# Designing a helical minibinder against a Branchiibius protein-tyrosine-phosphatase

This site poses a problem of mixed chemistry. It is crowded with arginines, whose charged tips need water or polar partners but whose long stems can pack like hydrophobic side chains. Among them lie leucine, proline, methionine and loops with exposed backbone, and a binder has to accommodate them all.

The target is a protein-tyrosine-phosphatase from Branchiibius, possibly a single domain of it: MSGILVVCTGNVCRSPYVERLLAAALPGVSVSSAGTMALVGDDIEPRVKAQLLERGVNAMGFASRQLQPALAEGADLVITASREHQRKVLRMAPRAMRRTFTLRELADALAADAPVHADGSGLAGVVARAVALRGRGPSRSDDECTVPDPYGRPGEVVAAMSAYVDETLPPIIRAIEVAGTAPSTGQQ

The starting design is a 68-residue minibinder: MKKLTADEMVQWFYDYFDEMAESGEADNETLFLYYLNMLDLIREVRRRFPPEEEVEVDEEALKRAIRV

Here is the predicted structure of the unmutated complex.
């Protein structure tokens, strides 16, 4: 019901990019984003917006917003652009810990080829699988878990952000797609 | 005492935190302090132990270390 919340600092570069790519790939899933120190009311940063449009992804109708505890508490899955963002989410909403991951950590967990007990439907089942597999993937530094931040930086950083997201989103998208089509014994 | 690999200990820490959060016994500020302690312990485990080597673990001592 509440869907996926994507979190970065300003909510104009990294989190809108991930939000709109996920929304395009997963039309049955509600996806939104927020910033820990948001540029409230701003559109997607122009170069990031251009990249979304070049990919045929809807980049219109966006306005940045400030992360609030209720957003994190209400989300079924929180994806953060870094461990620093993850800590900030958990400072305000520590009970969201089991459903809050950096983008890299979530990708690592969902790329793991291990059987998962099918308790829970759709997105909740994906989260349960990610929790069960948390910490079993590659050891990652804080830097490796940080989506490059292009705000105020040269175009090569925009490309680096895009490449990082292209590397990490596929296992997440596939896991959610599979959970949406797979029969189960519960409410899937 | 229990035998766990480093990766299994990390998963144990996350599972234990979930149990504390679900119990309702701690307020949010206390839970956040436990989370920070847990992260420190996870970092120490990963620094000290090869990821696939089993280590004997005293679960009660780990619980105490998380709770300060």
């Amino acid at each position: 019901m509440s869907g996926i919340l994507v979190v970065c600092t300003g909510n104009v570069c990294r989190s809108p990019y991930v939000e709109r790519l996920l929304a395009a790939a997963l039309p049955g899933v509600s996806v939104s984003s927020a910033g820990t120190m948001a540029l409230v009311g701003d559109d997607i940063e122009p170069r990031v917006k251009a990249q979304l449009l070049e990919r045929g992804v809807n980049a219109m109708g966006f306005a940045s917003r400030q992360l609030q505890p209720a957003l994190a508490e209400g989300a079924d899955l929180v994806i953060t652009a870094s461990r620093e963002h993850q800590r900030k989410v958990l400072r305000m909403a520590p009970r969201a810990m089991r459903r809050t991951f950096t983008l890299r950590e979530l990708a690592d967990a969902l790329a793991a080829d291990a059987p998962v007990h099918a308790d829970g439907s759709g997105l909740a089942g994906v989260v349960a699988r990610a929790v069960a597999l948390r910490g079993r993937g590659p050891s990652r530094s804080d830097d490796e878990c940080t989506v490059p931040d292009p705000y105020g930086r040269p175009g090569e950083v925009v490309a680096a952000m895009s490449a990082y997201v292209d590397e990490t989103l596929p296992p997440i998208i596939r896991a959610i797609e599979v959970a949406g089509t797979a029969p189960s014994t519960g409410q899937q | 005492m229990k035998k766990l690999t480093a990766d299994e200990m990390v998963q144990w820490f996350y599972d234990y935190f979930d149990e504390m959060a679900e119990s309702g016994e701690a307020d949010n500020e206390t839970l956040f302090l436990y989370y920070l302690n847990m992260l420190d312990l996870i970092r120490e485990v990963r620094r000290r132990f090869p990821p696939e080597e089993e280590v004997e673990v005293d679960e009660e001592a780990l619980k105490r270390a998380i709770r300060v």

All structures and binding effects described here are computed predictions, not measurements. Edits are always to the binder, and each trial is built on and compared with the best design so far.

## Trial 1: Tyr14Arg

Tyr14, in the binder's first helix, rests against the target's Met97 and Arg134. With arginine there, the design is predicted to bind more weakly. No reliable pose emerges, so the reason is a guess: the edit trades a packing ring for a positive charge beside an already positive surface.

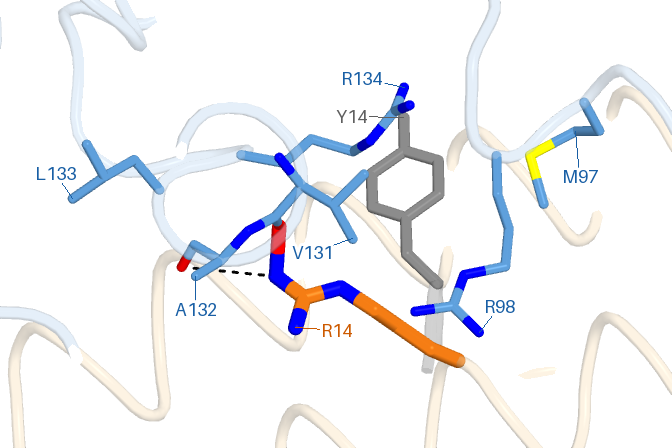
Tyr14Arg near target Met97 and Arg134, with the old side chain gray, the new one orange and target residues blue. These views use one predicted model apiece and draw its polar contacts as dashes; the text counts only contacts that most of the models share.

## Trial 2: Phe32Gln

Phe32, in the second helix, lies on the target's Leu90 and Arg91. The predicted effect of glutamine is negative. Again the complex cannot be modelled with confidence, though a polar amide is plausibly a poor cover for leucine and an arginine stem.

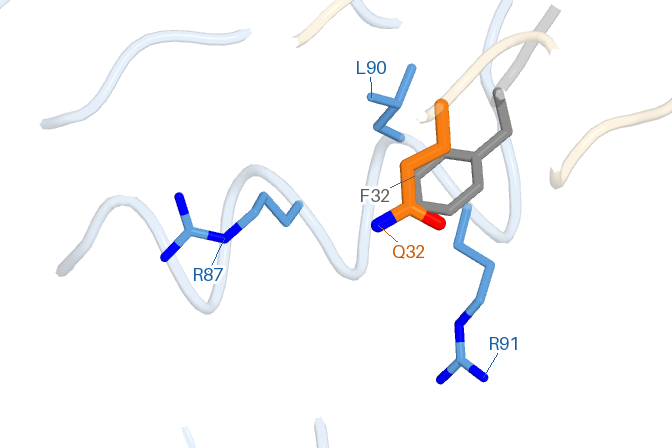
Phe32Gln with target Arg87, Leu90 and Arg91.

## Trial 3: Arg46His

Arg46, further along the second helix, only grazes the target's Gly135. Histidine leaves the score about level and is not kept. It packs against target Gly135 and Arg136 and hydrogen-bonds to Arg136 and the Arg134 backbone. Binder Tyr14 gains hydrogen bonds too, and binder Glu29 forms a salt bridge with target Arg91, yet these additions bring no net gain.

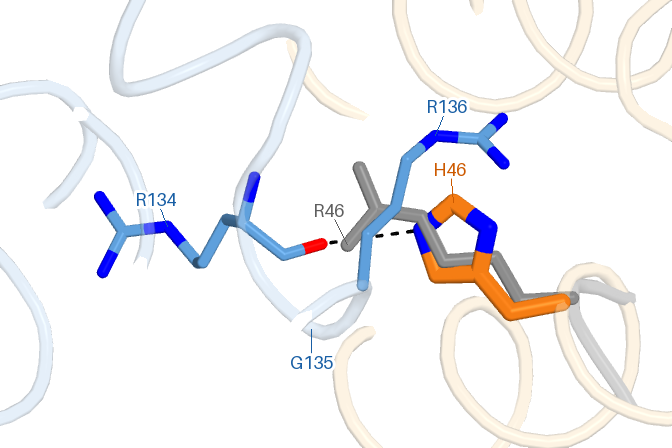
Arg46His with target Arg134, Gly135 and Arg136, the old binder overlaid on the new pose.

## Trial 4: Phe17Tyr/Pro50Ala

Phe17, in the first helix, packs against the target's Met97, while Pro50 sits in a loop with no lasting target contact. The modelled interface improves, and both edits are carried forward.

Tyr17 keeps the Met97 contact and adds a hydrogen bond to the backbone of target Pro94. Ala50 stays uninvolved, and binder Arg46 now bonds to the target's Gly135 backbone. A hydroxyl that finds a partner without disturbing the ring's packing is an attractive explanation, but neither edit is tested alone.

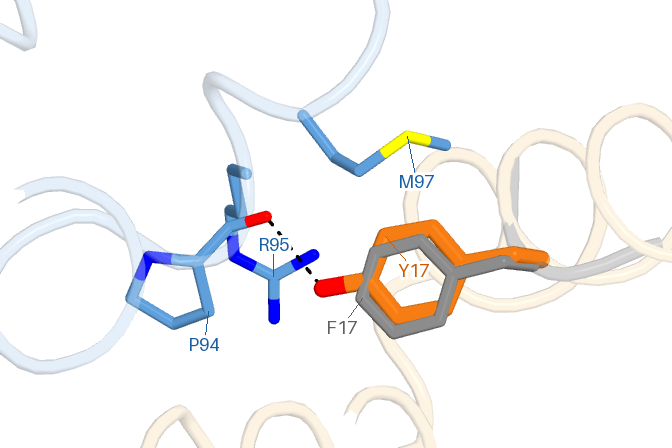
Phe17Tyr with target Pro94, Arg95 and Met97.

## Trial 5: Leu39Asp

Leu39, in the second helix, makes no consistent contact with the target. The aspartate variant is superior by the score and becomes the best design so far. Asp39 just brushes target Arg87, while binder Arg43 comes near the like-charged target Arg83. These contacts explain little, although a negative charge may help at longer range among so many arginines.

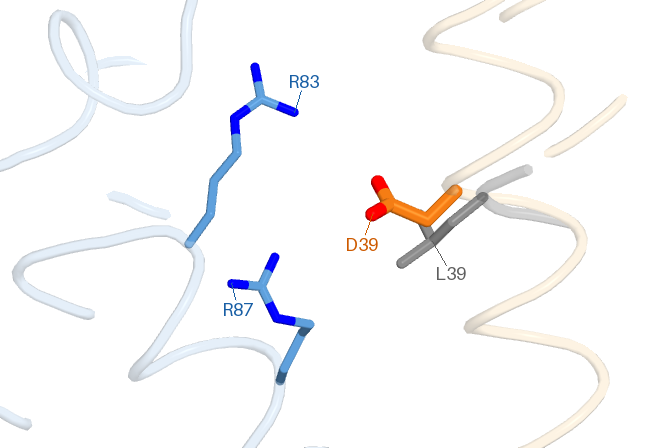
Leu39Asp with target Arg83 and Arg87.

## Trial 6: Tyr35Phe

Tyr35, in the second helix, spans the target's Arg87, Leu90 and Met97. Without its hydroxyl, the design is predicted to bind worse. Phe35 retains Leu90 and Met97 but loses Arg87, and binder Gln11 loses its hydrogen bond to the target's Val131 backbone. The extra reach or polarity of tyrosine seems to matter.

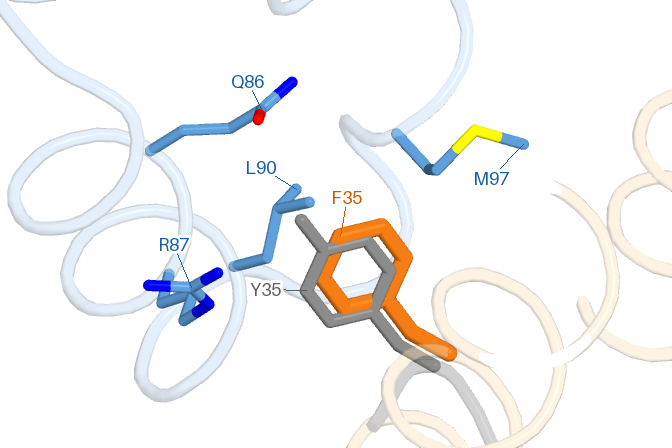
Tyr35Phe with target Gln86, Arg87, Leu90 and Met97.

## Trial 7: Gln11Trp

Gln11, in the first helix, hydrogen-bonds to the backbone of the target's Val131 and Gly135 and packs against Gly135. With tryptophan, the modelled interface deteriorates. The ring lies on target Val131 and Ala132, and the Glu29 salt bridge to target Arg91 reappears, but both backbone bonds are gone. Hydrophobic contact apparently cannot replace them.

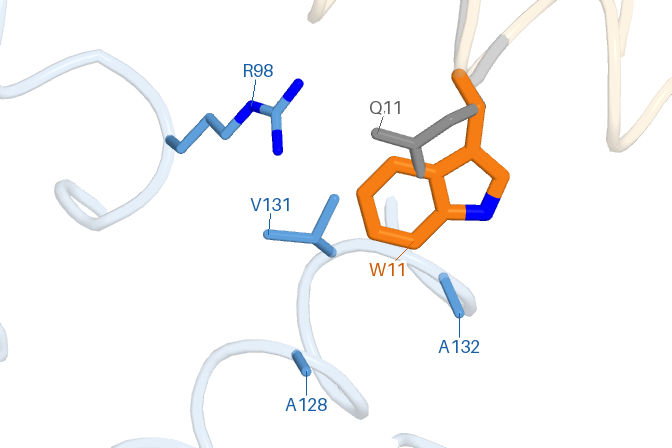
Gln11Trp with target Val131 and Ala132, the old binder overlaid on the new pose.

## Trial 8: Phe32Met

Methionine replaces the Phe32 ring that covers target Leu90 and Arg91. Predicted binding is essentially unchanged, so phenylalanine stays. Met32 touches both residues as well as Arg87, and binder Asn28 and Glu29 pick up contacts with Arg91. Taken with the glutamine result, this suggests that the position needs nonpolar bulk but not necessarily a ring.

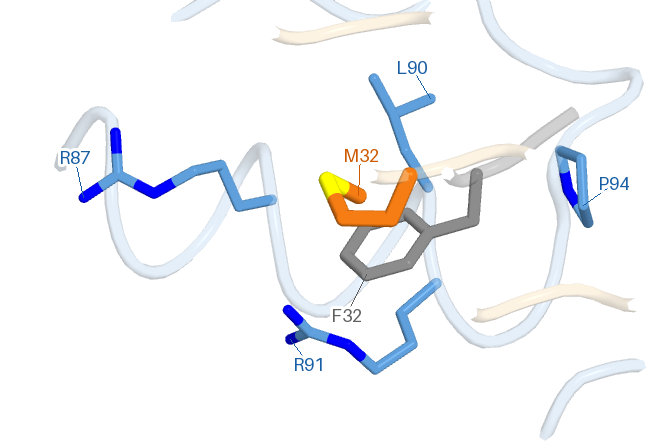
Phe32Met with target Arg87, Leu90 and Arg91.

## Trial 9: Leu31Tyr

Leu31, in the second helix, nestles against the target's Pro94 and Arg95. Tyrosine has a strongly negative predicted effect. It keeps only the Pro94 contact, and binder Gln11 loses its bond to target Val131, although the Glu29 salt bridge forms again. The ring may fit this spot poorly and disturb how the binder sits.

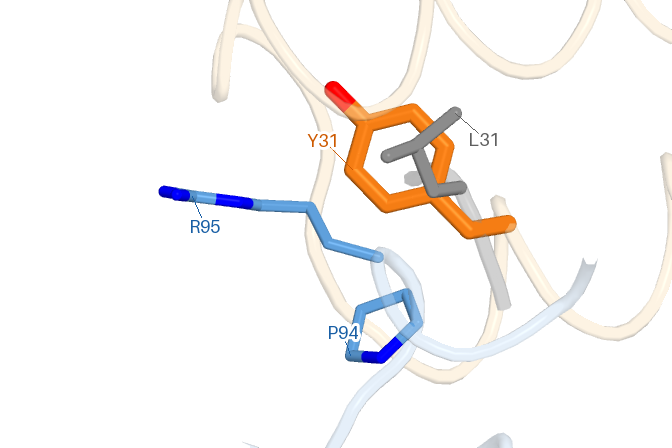
Leu31Tyr with target Pro94 and Arg95.

## Trial 10: Tyr35Trp

Tryptophan enlarges the ring at Tyr35, which lies across target Arg87, Leu90 and Met97. The score hardly moves, and tyrosine is retained. Trp35 holds those contacts and adds target Gln86. Elsewhere, among other shifts, binder Gln11 loses its bond to Val131 and binder Tyr14 comes away from Arg134. Gains and losses may cancel. Unlike phenylalanine, both tolerated rings reach Arg87 and carry a polar group.

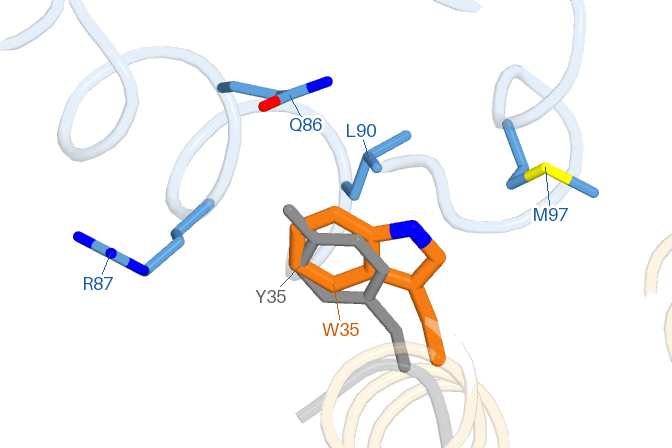
Tyr35Trp with target Gln86, Arg87, Leu90 and Met97.

## Trial 11: Asp18Glu

Asp18, in the first helix, forms a salt bridge with the target's Arg98. With glutamate, the design is predicted to bind more tightly, and the edit is carried forward. The salt bridge gives way to packing against target Met97 and Arg98 and a hydrogen bond to the Arg98 backbone. The extra methylene probably lets the side chain lie along the surface and reach the backbone while keeping a favorable charge.

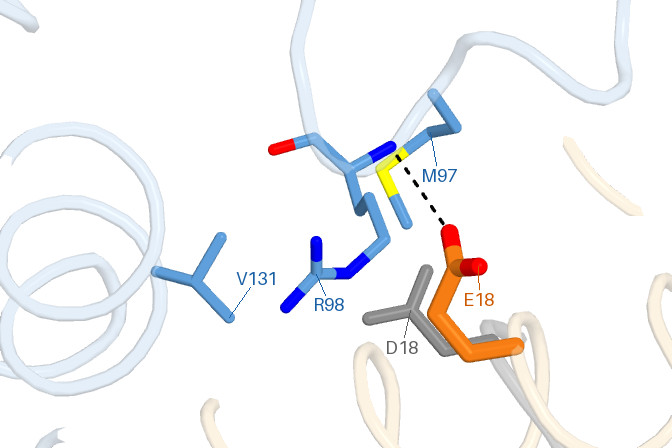
Asp18Glu with target Met97 and Arg98.

## Trial 12: Arg46Gln

Arg46 now hydrogen-bonds to the backbone of target Gly135. The predicted effect of glutamine is neutral, so arginine remains. Gln46 gives up that bond and rests on target Ser139, while binder Arg43 packs against target Arg83. As with histidine, another polar residue seems able to find its own arrangement along this loop.

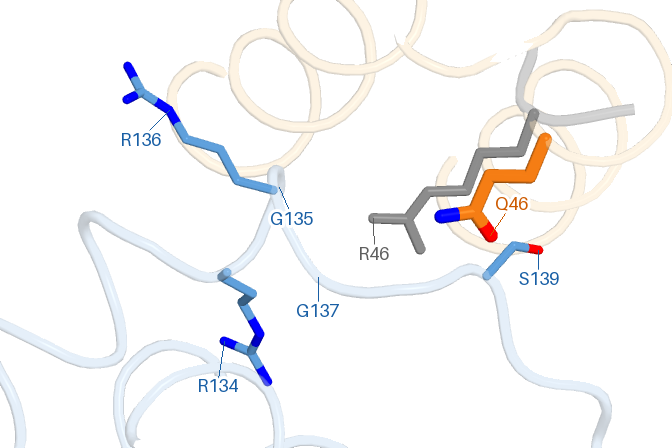
Arg46Gln with target Gly135, Arg136 and Ser139.

## Trial 13: Val10Glu/Phe32Leu

Val10, in the first helix, contacts the target's Gly135, and Phe32 at this stage covers target Arg87, Leu90 and Arg91. The double edit is far inferior by the score and yields no trustworthy pose. Glutamate may be costly to bury against the loop, or leucine may be too short to cover the patch. Their effects cannot be separated.

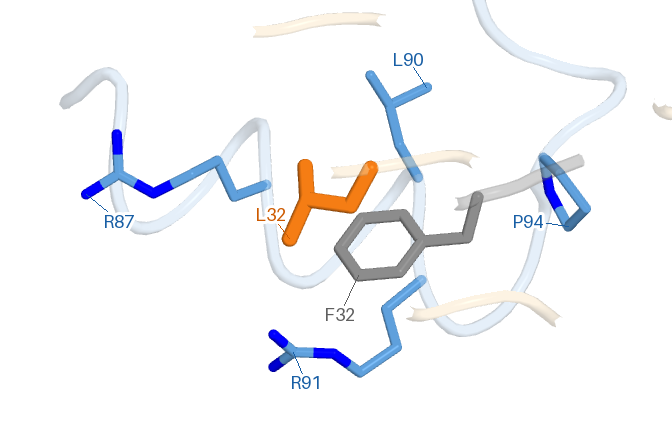
Phe32Leu with target Arg87, Leu90 and Arg91.

## Trial 14: Gln11Glu

Glutamate keeps the shape of Gln11, the residue bonded to the target's Val131 and Gly135 backbone, but adds a charge. The design is predicted to bind worse. Glu11 forms a salt bridge with target Arg136 and loses the backbone bonds. A carboxylate cannot donate hydrogen bonds as an amide does, so both this result and the tryptophan one suggest that those bonds are worth keeping.

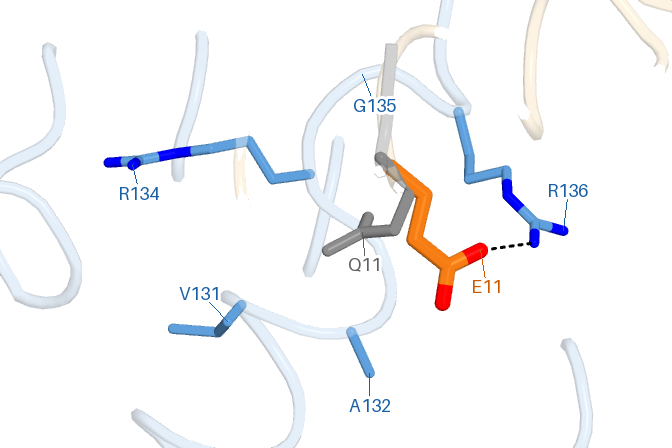
Gln11Glu with target Val131, Gly135 and Arg136.

## Trial 15: Arg46Ile

Isoleucine takes the place of Arg46, which bonds to the target's Gly135 backbone. The modelled interface deteriorates. Ile46 finds no stable contact, binder Val10 and Gln11 lose their hold on Gly135, and binder Glu18 leaves target Met97. Arginine, histidine and glutamine all engage this loop, whereas a short, branched, nonpolar side chain apparently cannot.

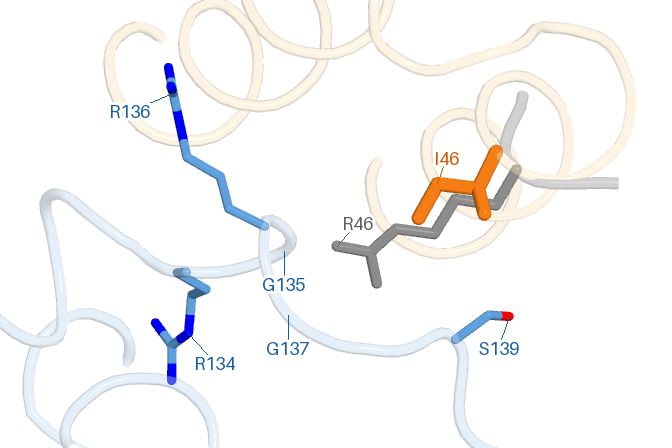
Arg46Ile with target Arg134, Gly135 and Arg136.

## Trial 16: Met20Leu

Met20, in the first helix, has no persistent contact with the target. Leucine makes no appreciable difference to predicted binding and is not adopted. It also stays clear of the target, as suits a conservative swap outside the interface.

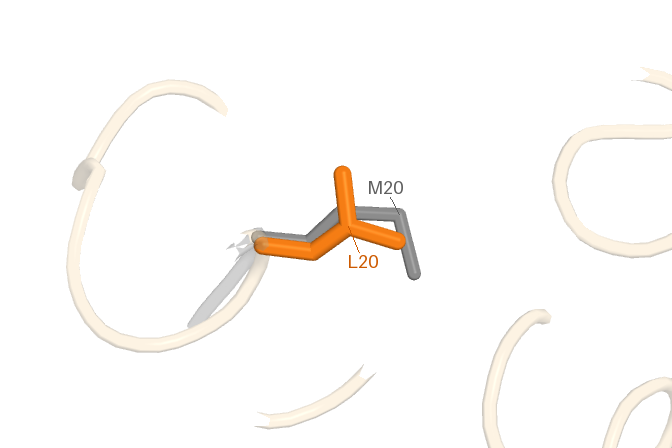
Met20Leu, with no target residue near enough to draw.

## Trial 17: Leu31Phe

Phenylalanine replaces Leu31 against the target's Pro94 and Arg95. This design is predicted to bind much more weakly. Phe31 still touches both residues, and binder Arg46 moves near the like-charged target Arg83. The contacts hardly account for so large a drop. Since tyrosine also fares badly, aromatic size or shape is a likelier cause than its hydroxyl.

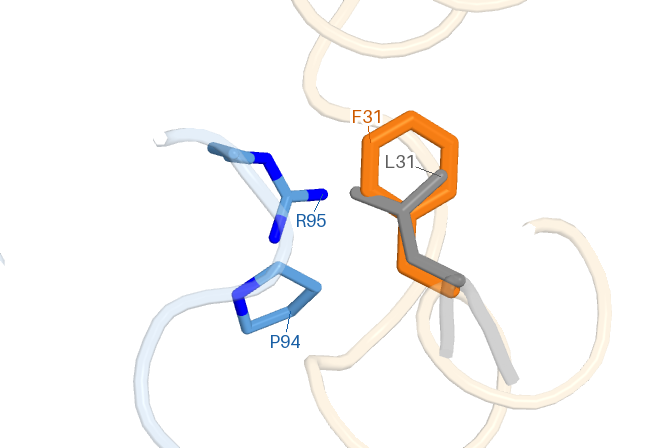
Leu31Phe with target Pro94 and Arg95.

## Trial 18: Tyr35Lys

Lysine replaces the Tyr35 ring that bridges target Arg87, Leu90 and Met97. The result is far inferior by the score. Lys35 keeps Leu90 and Met97 but, like phenylalanine, loses Arg87, and the binder changes position. Binder Asp7 and Asp15 gain salt bridges to target Arg136 and Arg98, while binder Val10 and Gln11 lose their contacts around Gly135. Losing the ring and placing a positive charge near Arg87 probably both contribute.

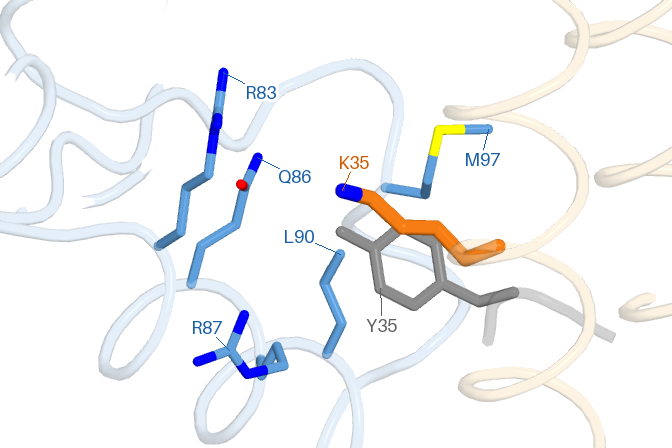
Tyr35Lys with target Arg83, Arg87, Leu90 and Met97.

## What this target wants from a binder

The best design overall carries Phe17Tyr/Asp18Glu/Leu39Asp/Pro50Ala. It is predicted to bind far better than the start, with a confidently modelled interface.

Its sequence is: MKKLTADEMVQWFYDYYEEMAESGEADNETLFLYYLNMDDLIREVRRRFAPEEEVEVDEEALKRAIRV

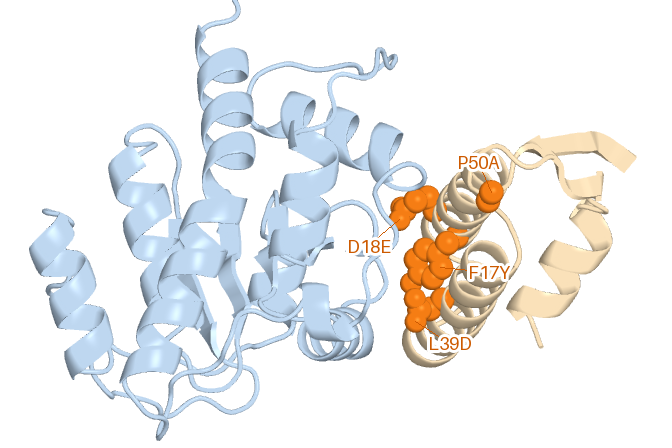
The final complex, with the target pale blue, the binder pale orange and side chains that differ from the start as orange spheres.

The predictions favor a nonpolar core over the target's Leu90, Pro94 and Met97 and the neighboring arginine stems. On the binder, that means keeping Tyr14, leucine at 31, phenylalanine or methionine at 32, and tyrosine or tryptophan at 35.

Around that core, they favor polar groups that reach the target's backbone: Gln11 to Val131 and Gly135, and Glu18 to Arg98. Tyr17 bonds likewise to Pro94, though its benefit is seen only together with Ala50. Binder position 46 accepts arginine, histidine or glutamine, and aspartate is preferred to leucine at 39. The backbone of binder Ala21 and Ala26 also bonds to target Arg95, but no trial edits those positions.

The predictions argue against aromatic rings at 31, a positive charge at 14 or 35, phenylalanine at 35, glutamine at 32, isoleucine at 46, and tryptophan or glutamate at 11. Despite the target's many arginines, new salt bridges are a poor guide here: they turn up in neutral and inferior designs, while Asp18Glu gives one up and improves the prediction.